The target is an acetyltransferase, or possibly one domain of it, and the binder is an 88-residue miniprotein.

Target sequence: MIINNIKKKLYLHRCKRVAKQCGDNLKVNGESYVTPNTILGNNVNFNGMKIQGFGNVVIGDNFHSGIDCMIITSIHNYDNGNAIPYDDTVISKDVIIEDNVWLGNRVIILPGVKISEGAIIQAGSVVVNDIEKCAIVGGHPAKTFKYRDIEHYEKLKKEKKFH

Starting binder sequence: MDDDWYYQQLLSLDDDDEFDEEFPDSDDLFEEDMKVIDEMEKIFDNAKNPEGRKAVLRAIKERLEKRGFDVDIFFDVDEDEKEIEKKE

Predicted structure:
Amino acid sequence: MIINNIKKKLYLHRCKRVAKQCGDNLKVNGESYVTPNTILGNNVNFNGMKIQGFGNVVIGDNFHSGIDCMIITSIHNYDNGNAIPYDDTVISKDVIIEDNVWLGNRVIILPGVKISEGAIIQAGSVVVNDIEKCAIVGGHPAKTFKYRDIEHYEKLKKEKKFH
Amino acid sequence: MDDDWYYQQLLSLDDDDEFDEEFPDSDDLFEEDMKVIDEMEKIFDNAKNPEGRKAVLRAIKERLEKRGFDVDIFFDVDEDEKEIEKKE
Repeated sequence: MIINNIKKKLYLHRCKRVAKQCGDNLKVNGESYVTPNTILGNNVNFNGMKIQGFGNVVIGDNFHSGIDCMIITSIHNYDNGNAIPYDDTVISKDVIIEDNVWLGNRVIILPGVKISEGAIIQAGSVVVNDIEKCAIVGGHPAKTFKYRDIEHYEKLKKEKKFH
Repeated sequence: MDDDWYYQQLLSLDDDDEFDEEFPDSDDLFEEDMKVIDEMEKIFDNAKNPEGRKAVLRAIKERLEKRGFDVDIFFDVDEDEKEIEKKE
């Protein structure tokens, strides 16, 4: 599809222009937005990623997201401000995603979360706490329900077998 | 602290214009351009003949040129011609 490929290239160009740093081989296959506080590693693939807020976002190598994913780095000051439901101030927290992480469709990552290497986040999950290496998590809030086969993962990683 | 995981869900940021300030004025033009291109895609897909499809692509090319893009990056002559000539 000619016009769809044009749109993908426009999103890719904008993501590269806006990100603080971007490694090699970024692919953007759907509507995606990053922030000036976003650092991307190599071989990052967004099928649809909206990053927002004032916090820093670091995404490592070989990251893949499904469609309609969000990373949120700021919340309103709801309980230590001067107005209801919140005042004009914000609370920002960083999000760190290590290498080889895979997000399913419609995953939401909340402020201050660290997702360790090799983690898999099931479609539709809301990540509210840190995620361990190679954990497979799901739900709202996301909870670990399985782990990758660690020996198999480490073998493929050592052999640099990345998609 | 003890309730962080539960109340993080209640603290999710609303879609608030204040947090979109990180997108400069060129971002407003980008959003406008994407909307126009989405409408042009509908016209392209519903076109009854190659002439209509060519006119849409010409309009997109001109818009991208006005924005300063190198349009050769966005078009593949051989593959574009195949899709332009495609029958329903």

Structures and outcomes alike are computed, not measured: each change in binding reflects how a structure prediction model scored that variant's interface.

The first design carried two replacements, Q9M and I60V. Q9, in the binder's helix 1, only grazed the target's L110, V128 and H140, while I60, in helix 4, sat against the target's I3 and I6. The pair ranked worse than the starting binder, which remained the incumbent. M9 still made only glancing contact, now with I75 and L110, and V60 kept I6 but lost I3. Valine is smaller than isoleucine, which may explain the lost contact, but the two replacements were not separated.

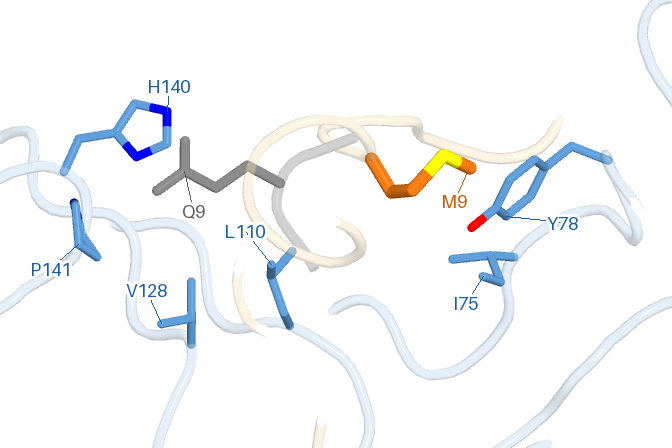
Close-up of Q9M near target residues I75, Y78, L110, V128, H140 and P141, with the old side chain in gray, the new one in orange and the target in blue. Only one of the repeated predictions is pictured each time, with dashes for its possible hydrogen bonds; the discussion ignores those that don't recur across predictions.

Next came D27S with F74V. D27, in helix 3, formed a salt bridge with the target's R14, and F74, in a loop near the C-terminal end, lay against I6, K9 and L10. This design was inferior by a wide margin, so the starting binder stayed in place. The model could not place either new side chain with confidence, so there are no new contacts to read. Serine has no charge to offer an arginine and valine has no aromatic ring, so either loss could plausibly have contributed.

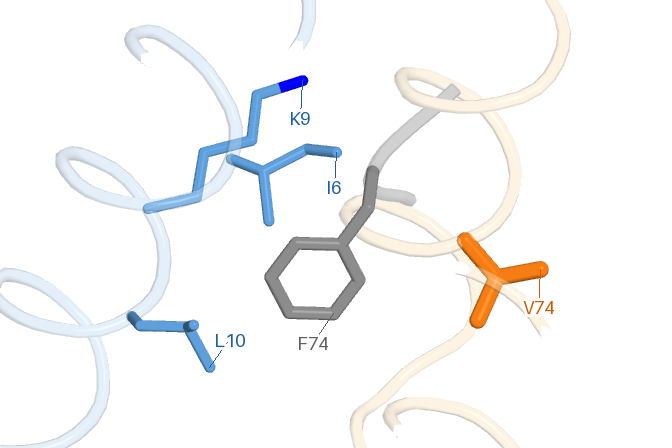
Close-up of F74V, laid onto the earlier design's pose, with target residues I6, K9 and L10.

E22S and D80V were tried together. E22, in helix 2, rested on the target's T35, P36 and F54, and D80, in helix 5, touched I2. The design was predicted to bind more weakly and was set aside. S22 had no lasting contact with the target, whereas V80 still reached I2. L57 also lost both I2 and I3. Serine's short side chain probably accounts for the empty spot at 22, but the drop in rank can't be assigned to one replacement.

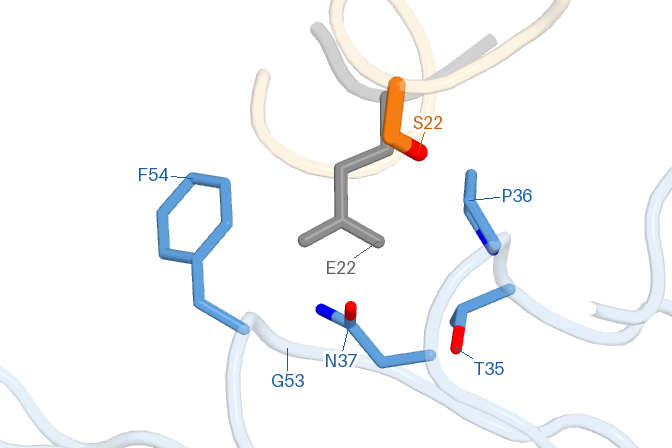
Close-up of E22S, with target residues T35, P36, N37, G53 and F54.

F69Y was a single replacement that kept the aromatic ring and added a hydroxyl. F69, in a loop, had been lying against the target's L10 and H13. This design ranked better and became the incumbent. Y69 held the same two neighbors while the whole pose shifted: the binder's D25 gained a salt bridge with R14, and F74 reached H13, though I60 lost I6. The hydroxyl may suit the more polar surroundings of H13, but the shift could matter as much.

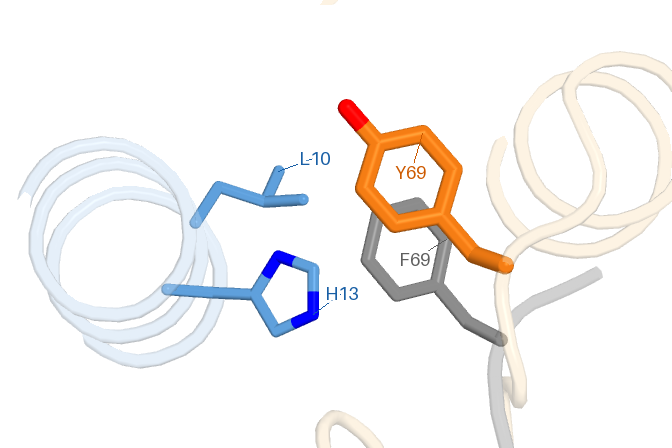
Close-up of F69Y, with target residues L10 and H13.

From that new incumbent, D16Y and E31K were made together. D16, in a loop, had no lasting contact with the target, and E31, in helix 3, packed against the target's Y33. The score barely moved, and the incumbent was kept. Y16 found no partner either, and K31 stayed against Y33. D25 lost its salt bridge with R14, apparently at little cost. The contact at 31 seems not to depend on a negative charge.

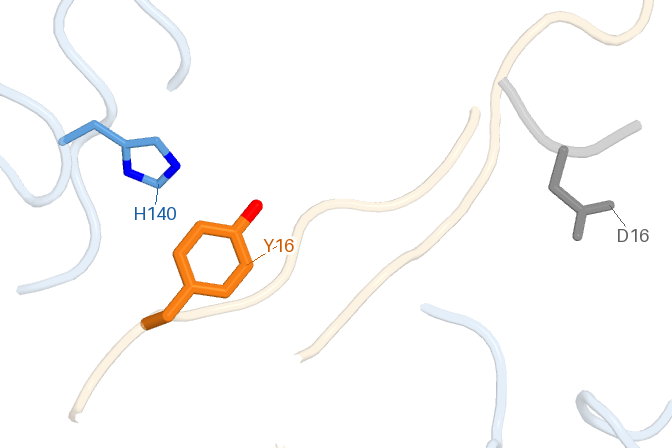
Close-up of D16Y, with the old binder laid onto the new pose and target residue H140 drawn.

The following design paired D27E with I60Q. D27 still held its salt bridge with R14, and I60 now packed on I3 alone. Affinity was expected to fall sharply, and the design was not carried forward. Neither new side chain had a trustworthy position. E27 keeps the charge but is longer, and Q60 puts a polar group where a greasy one had been. The second is the easier to fault on chemistry, though the pair leaves the question open.

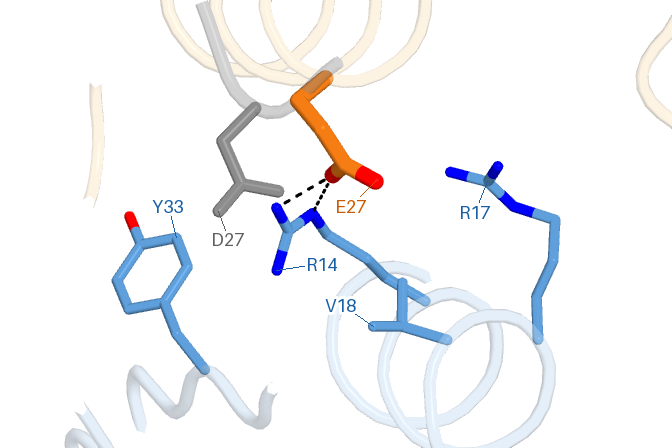
Close-up of D27E, with target residues R14, R17, V18 and Y33.

L64Y stood alone. L64, in helix 4, packed against the target's L10, a contact between two greasy side chains. The replacement ranked far worse, and the incumbent held. Y64 still touched L10, so the contact itself was not what went missing. Elsewhere D25 lost R14 and L57 lost I3, while D4 gained a hydrogen bond to Y78 and I84 reached I2. Tyrosine is bulkier and more polar than leucine, so it probably disturbed its surroundings.

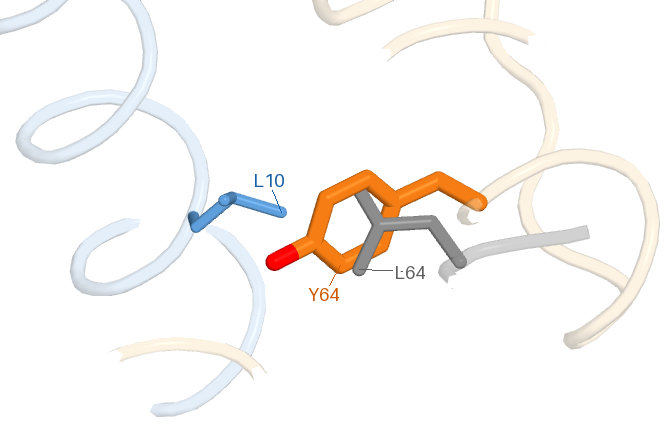
Close-up of L64Y, with target residue L10.

E41F and F74Q were combined next. E41, in helix 3, formed a salt bridge with the target's K7 and also packed on I3; F74 now lay against K9, L10 and H13. By the score this design was much inferior, and it was dropped. Neither F41 nor Q74 was placed confidently. F41 can't pair with the lysine's charge, and Q74 gives up an aromatic ring, so both replacements are suspects and neither can be singled out.

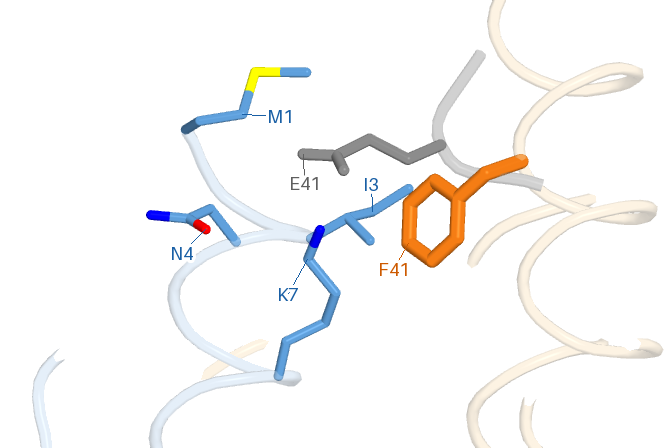
Close-up of E41F, laid onto the earlier design's pose, with target residues M1, I3, N4 and K7.

D72S changed a loop residue that had no lasting contact with the target. The result was a tie, near enough, and the incumbent stayed. S72 made no contact either. A few others appeared elsewhere: F19 on the target's F54, a hydrogen bond from the backbone of I73 to K9, and E83 on M1. None of them brought a clear gain in rank, and the contacts don't say why.

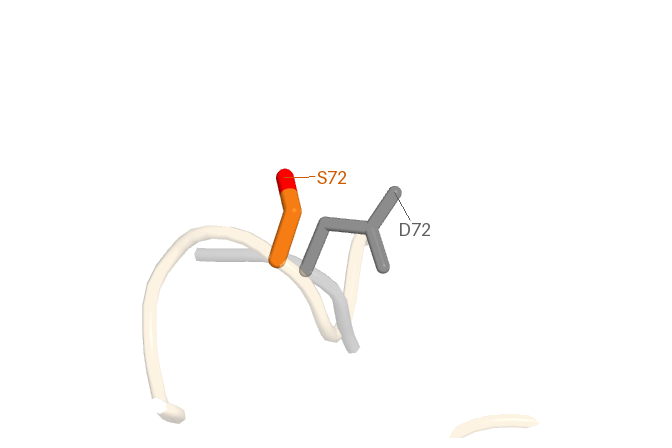
Close-up of D72S, where no target residue is close enough to be drawn.

E31K returned, this time beside E41M. E31 was packed on Y33, and E41 again held K7 by charge while resting on I3. The design was predicted to bind far more weakly and was rejected. M41 packed on I2 and I3 but had no charge for K7, K31 lost its lasting contact, and the pose moved. E31K had been nearly neutral alongside D16Y, so suspicion falls mainly on E41M, although it was never tested alone.

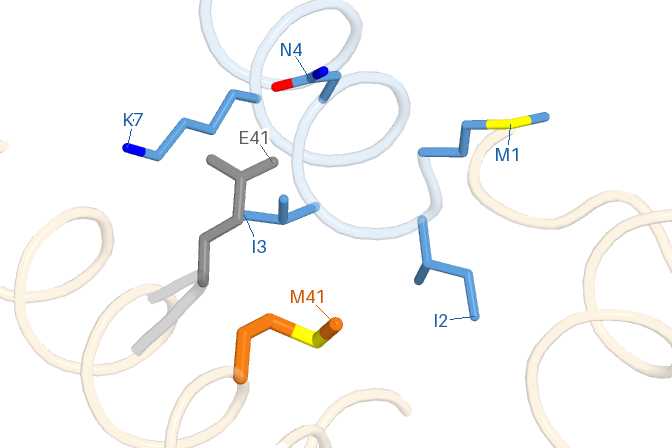
Close-up of E41M, with target residues M1, I2, I3, N4 and K7.

L57Y and I73F came as a pair. L57, in helix 4, packed on the target's I2 and I3, while I73, in a loop, just brushed K9. This design was superior by the score and became the new incumbent. Y57 settled against I2 and I6, F73 still only brushed K9, and I84 gained I2. Against that, D25 lost R14 and Y69 lost H13. A large aromatic ring can cover greasy isoleucines well, which may be why Y57 fit, but the gain belongs to the pair.

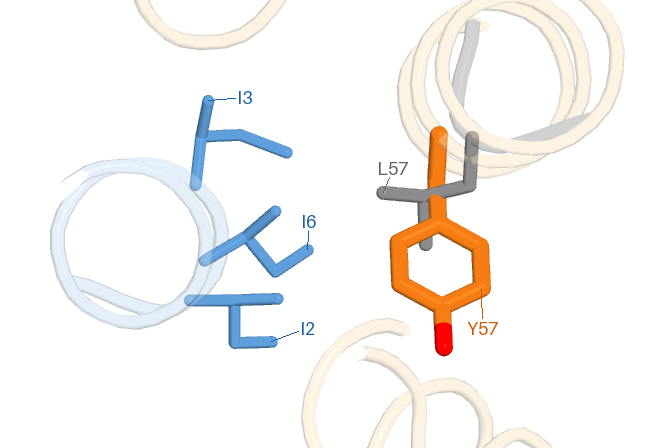
Close-up of L57Y, with target residues I2, I3 and I6.

D76E and V77A then altered two neighbors near the start of helix 5, neither of which had a lasting contact with the target. Predicted affinity stayed about level, so the replacements were not kept. E76 did form a salt bridge with K9, while A77 touched nothing. An exposed salt bridge often gains little, because both charges must give up water to form it, and that may be the case here.

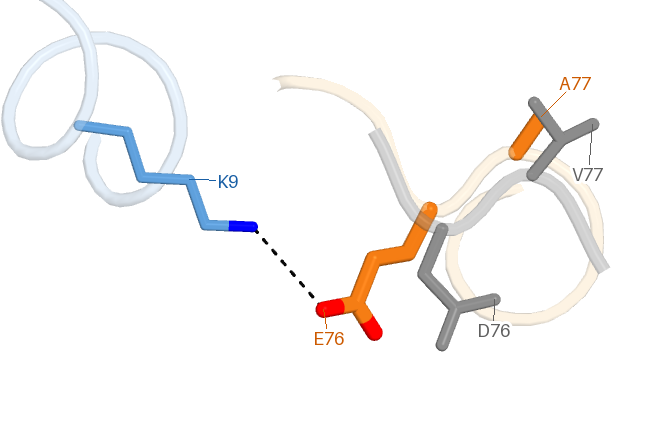
Close-up of D76E and V77A, with target residue K9.

E22P was joined by L64F. E22 was by now packed only on F54, and L64 still covered L10. The design ranked worse, leaving the incumbent in place. P22 had no steady partner on the target, while F64 touched both I6 and L10. More contact at 64 therefore didn't rescue the design. E31 also lost Y33, and E41 lost its hydrogen bond to the backbone of N4. Which replacement did the damage is unresolved.

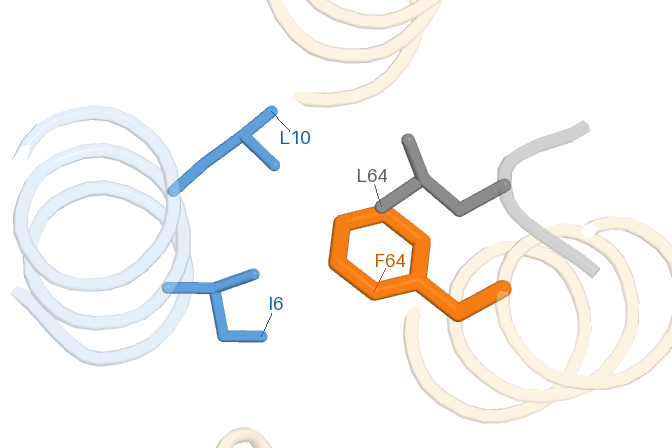
Close-up of L64F, with target residues I6 and L10.

F30H was tested by itself. F30, in the middle of helix 3, packed on four target residues: L10, Y11, R14 and Y33. The replacement was expected to reduce affinity severely, and the incumbent survived. H30 kept only R14, and D27's salt bridge with that same arginine disappeared. Histidine is smaller and more polar than phenylalanine, so it was probably a poor substitute in a largely greasy and aromatic cluster.

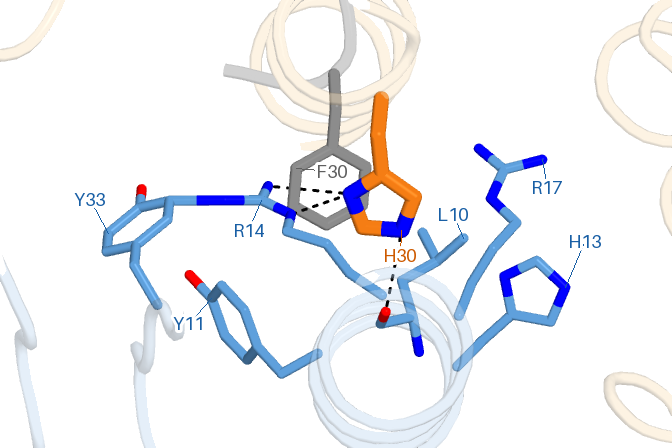
Close-up of F30H, with target residues L10, Y11, H13, R14, R17 and Y33.

Y57F removed only the hydroxyl from the tyrosine that had arrived with I73F. Y57 was packed on I2 and I6. The design was inferior and went no further. F57 touched the same two isoleucines, so the ring's packing alone doesn't account for the drop. The hydroxyl seems to be worth something here, though its role isn't visible in the contacts. E41 also lost its hydrogen bond to the backbone of N4.

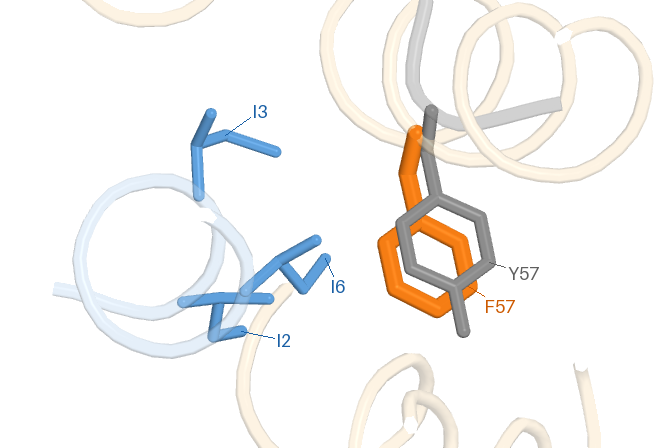
Close-up of Y57F, with target residues I2, I3 and I6.

F74Y made the opposite swap, adding a hydroxyl to F74, which packed on K9, L10 and H13. It ranked about level with the incumbent, which was retained. Y74 kept all three neighbors, suggesting that the aromatic ring does most of the work. E41's hydrogen bond to N4 vanished here too, as did L64's contact with L10, without a clear penalty. Losing that hydrogen bond is therefore not enough to explain the poorer designs.

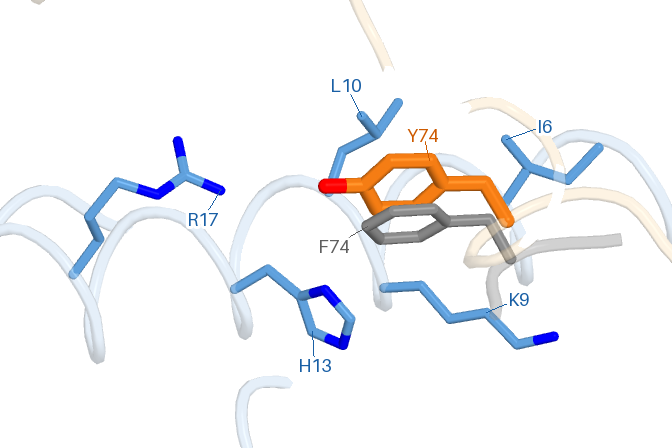
Close-up of F74Y, with target residues I6, K9, L10, H13 and R17.

D38W and L64I were made together. D38, in helix 3, formed a salt bridge with K7, and L64 packed on L10. The design ranked far worse and was discarded. W38 still lay against K7 but could not pair with its charge, and I64 kept L10. The lost salt bridge is a reasonable suspect, but isoleucine is also shaped differently from leucine, and the two effects were not separated.

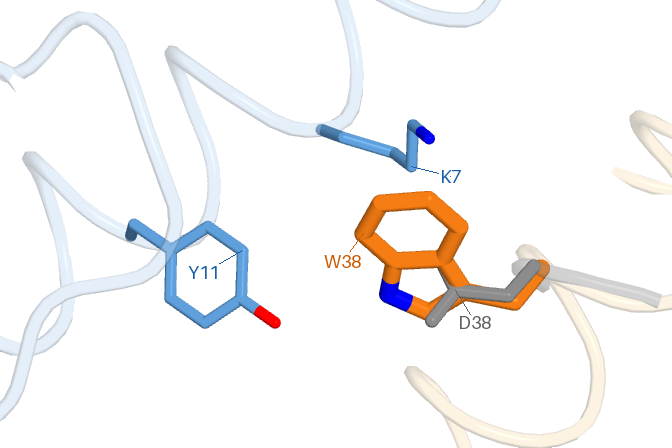
Close-up of D38W, with target residues K7 and Y11.

The best design overall was thus the one carrying F69Y, L57Y and I73F, and it ranked far better than the starting binder.

Final binder sequence: MDDDWYYQQLLSLDDDDEFDEEFPDSDDLFEEDMKVIDEMEKIFDNAKNPEGRKAVYRAIKERLEKRGYDVDFFFDVDEDEKEIEKKE

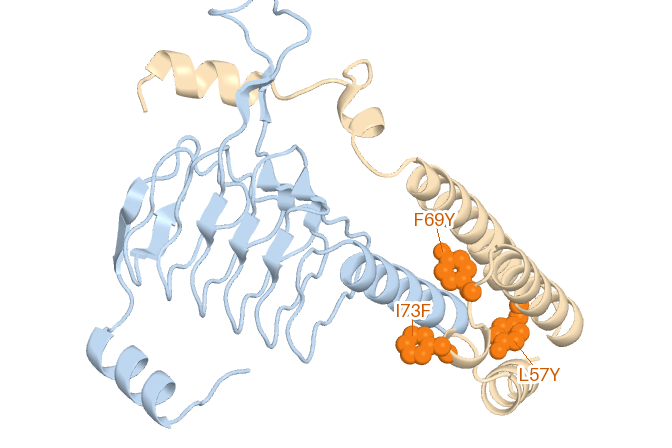
The whole final complex, with the target in pale blue, the binder in pale orange and the side chains that differ from the start shown as orange spheres.

What does this target want from a binder? The predictions favor a helix 3 that combines charge with grease. F30 is the clearest case, since its loss alone was costly: a large aromatic side chain belongs among L10, Y11, R14 and Y33. Acidic side chains at 27, 38 and 41 face the basic R14 and K7. Every replacement tried at those three positions ranked far worse, but always with a partner, so keeping D27, D38 and E41 is sensible rather than proven.

The target's greasy patch, I2, I3, I6 and L10, favors tyrosine at 57, where removing the hydroxyl hurt, and leucine at 64, where tyrosine alone did serious harm and phenylalanine and isoleucine fared poorly in pairs. Isoleucine at 60 looks worth keeping, on paired evidence only. Tyrosine is favored at 69, and an aromatic ring at 74, where phenylalanine and tyrosine were about equal. F73 came in with a winning pair but was never tested alone.

Avoid trading acids for uncharged side chains opposite K7 and R14, or putting polar or poorly fitting groups against the greasy patch. Replacing E22 is also doubtful, since both attempts were in designs that ranked worse. Positions 16, 72, 76 and 77 tolerated the changes tried, so they offer room to vary but little sign of gain. Finally, don't count contacts alone: several designs kept or added them and still ranked no better.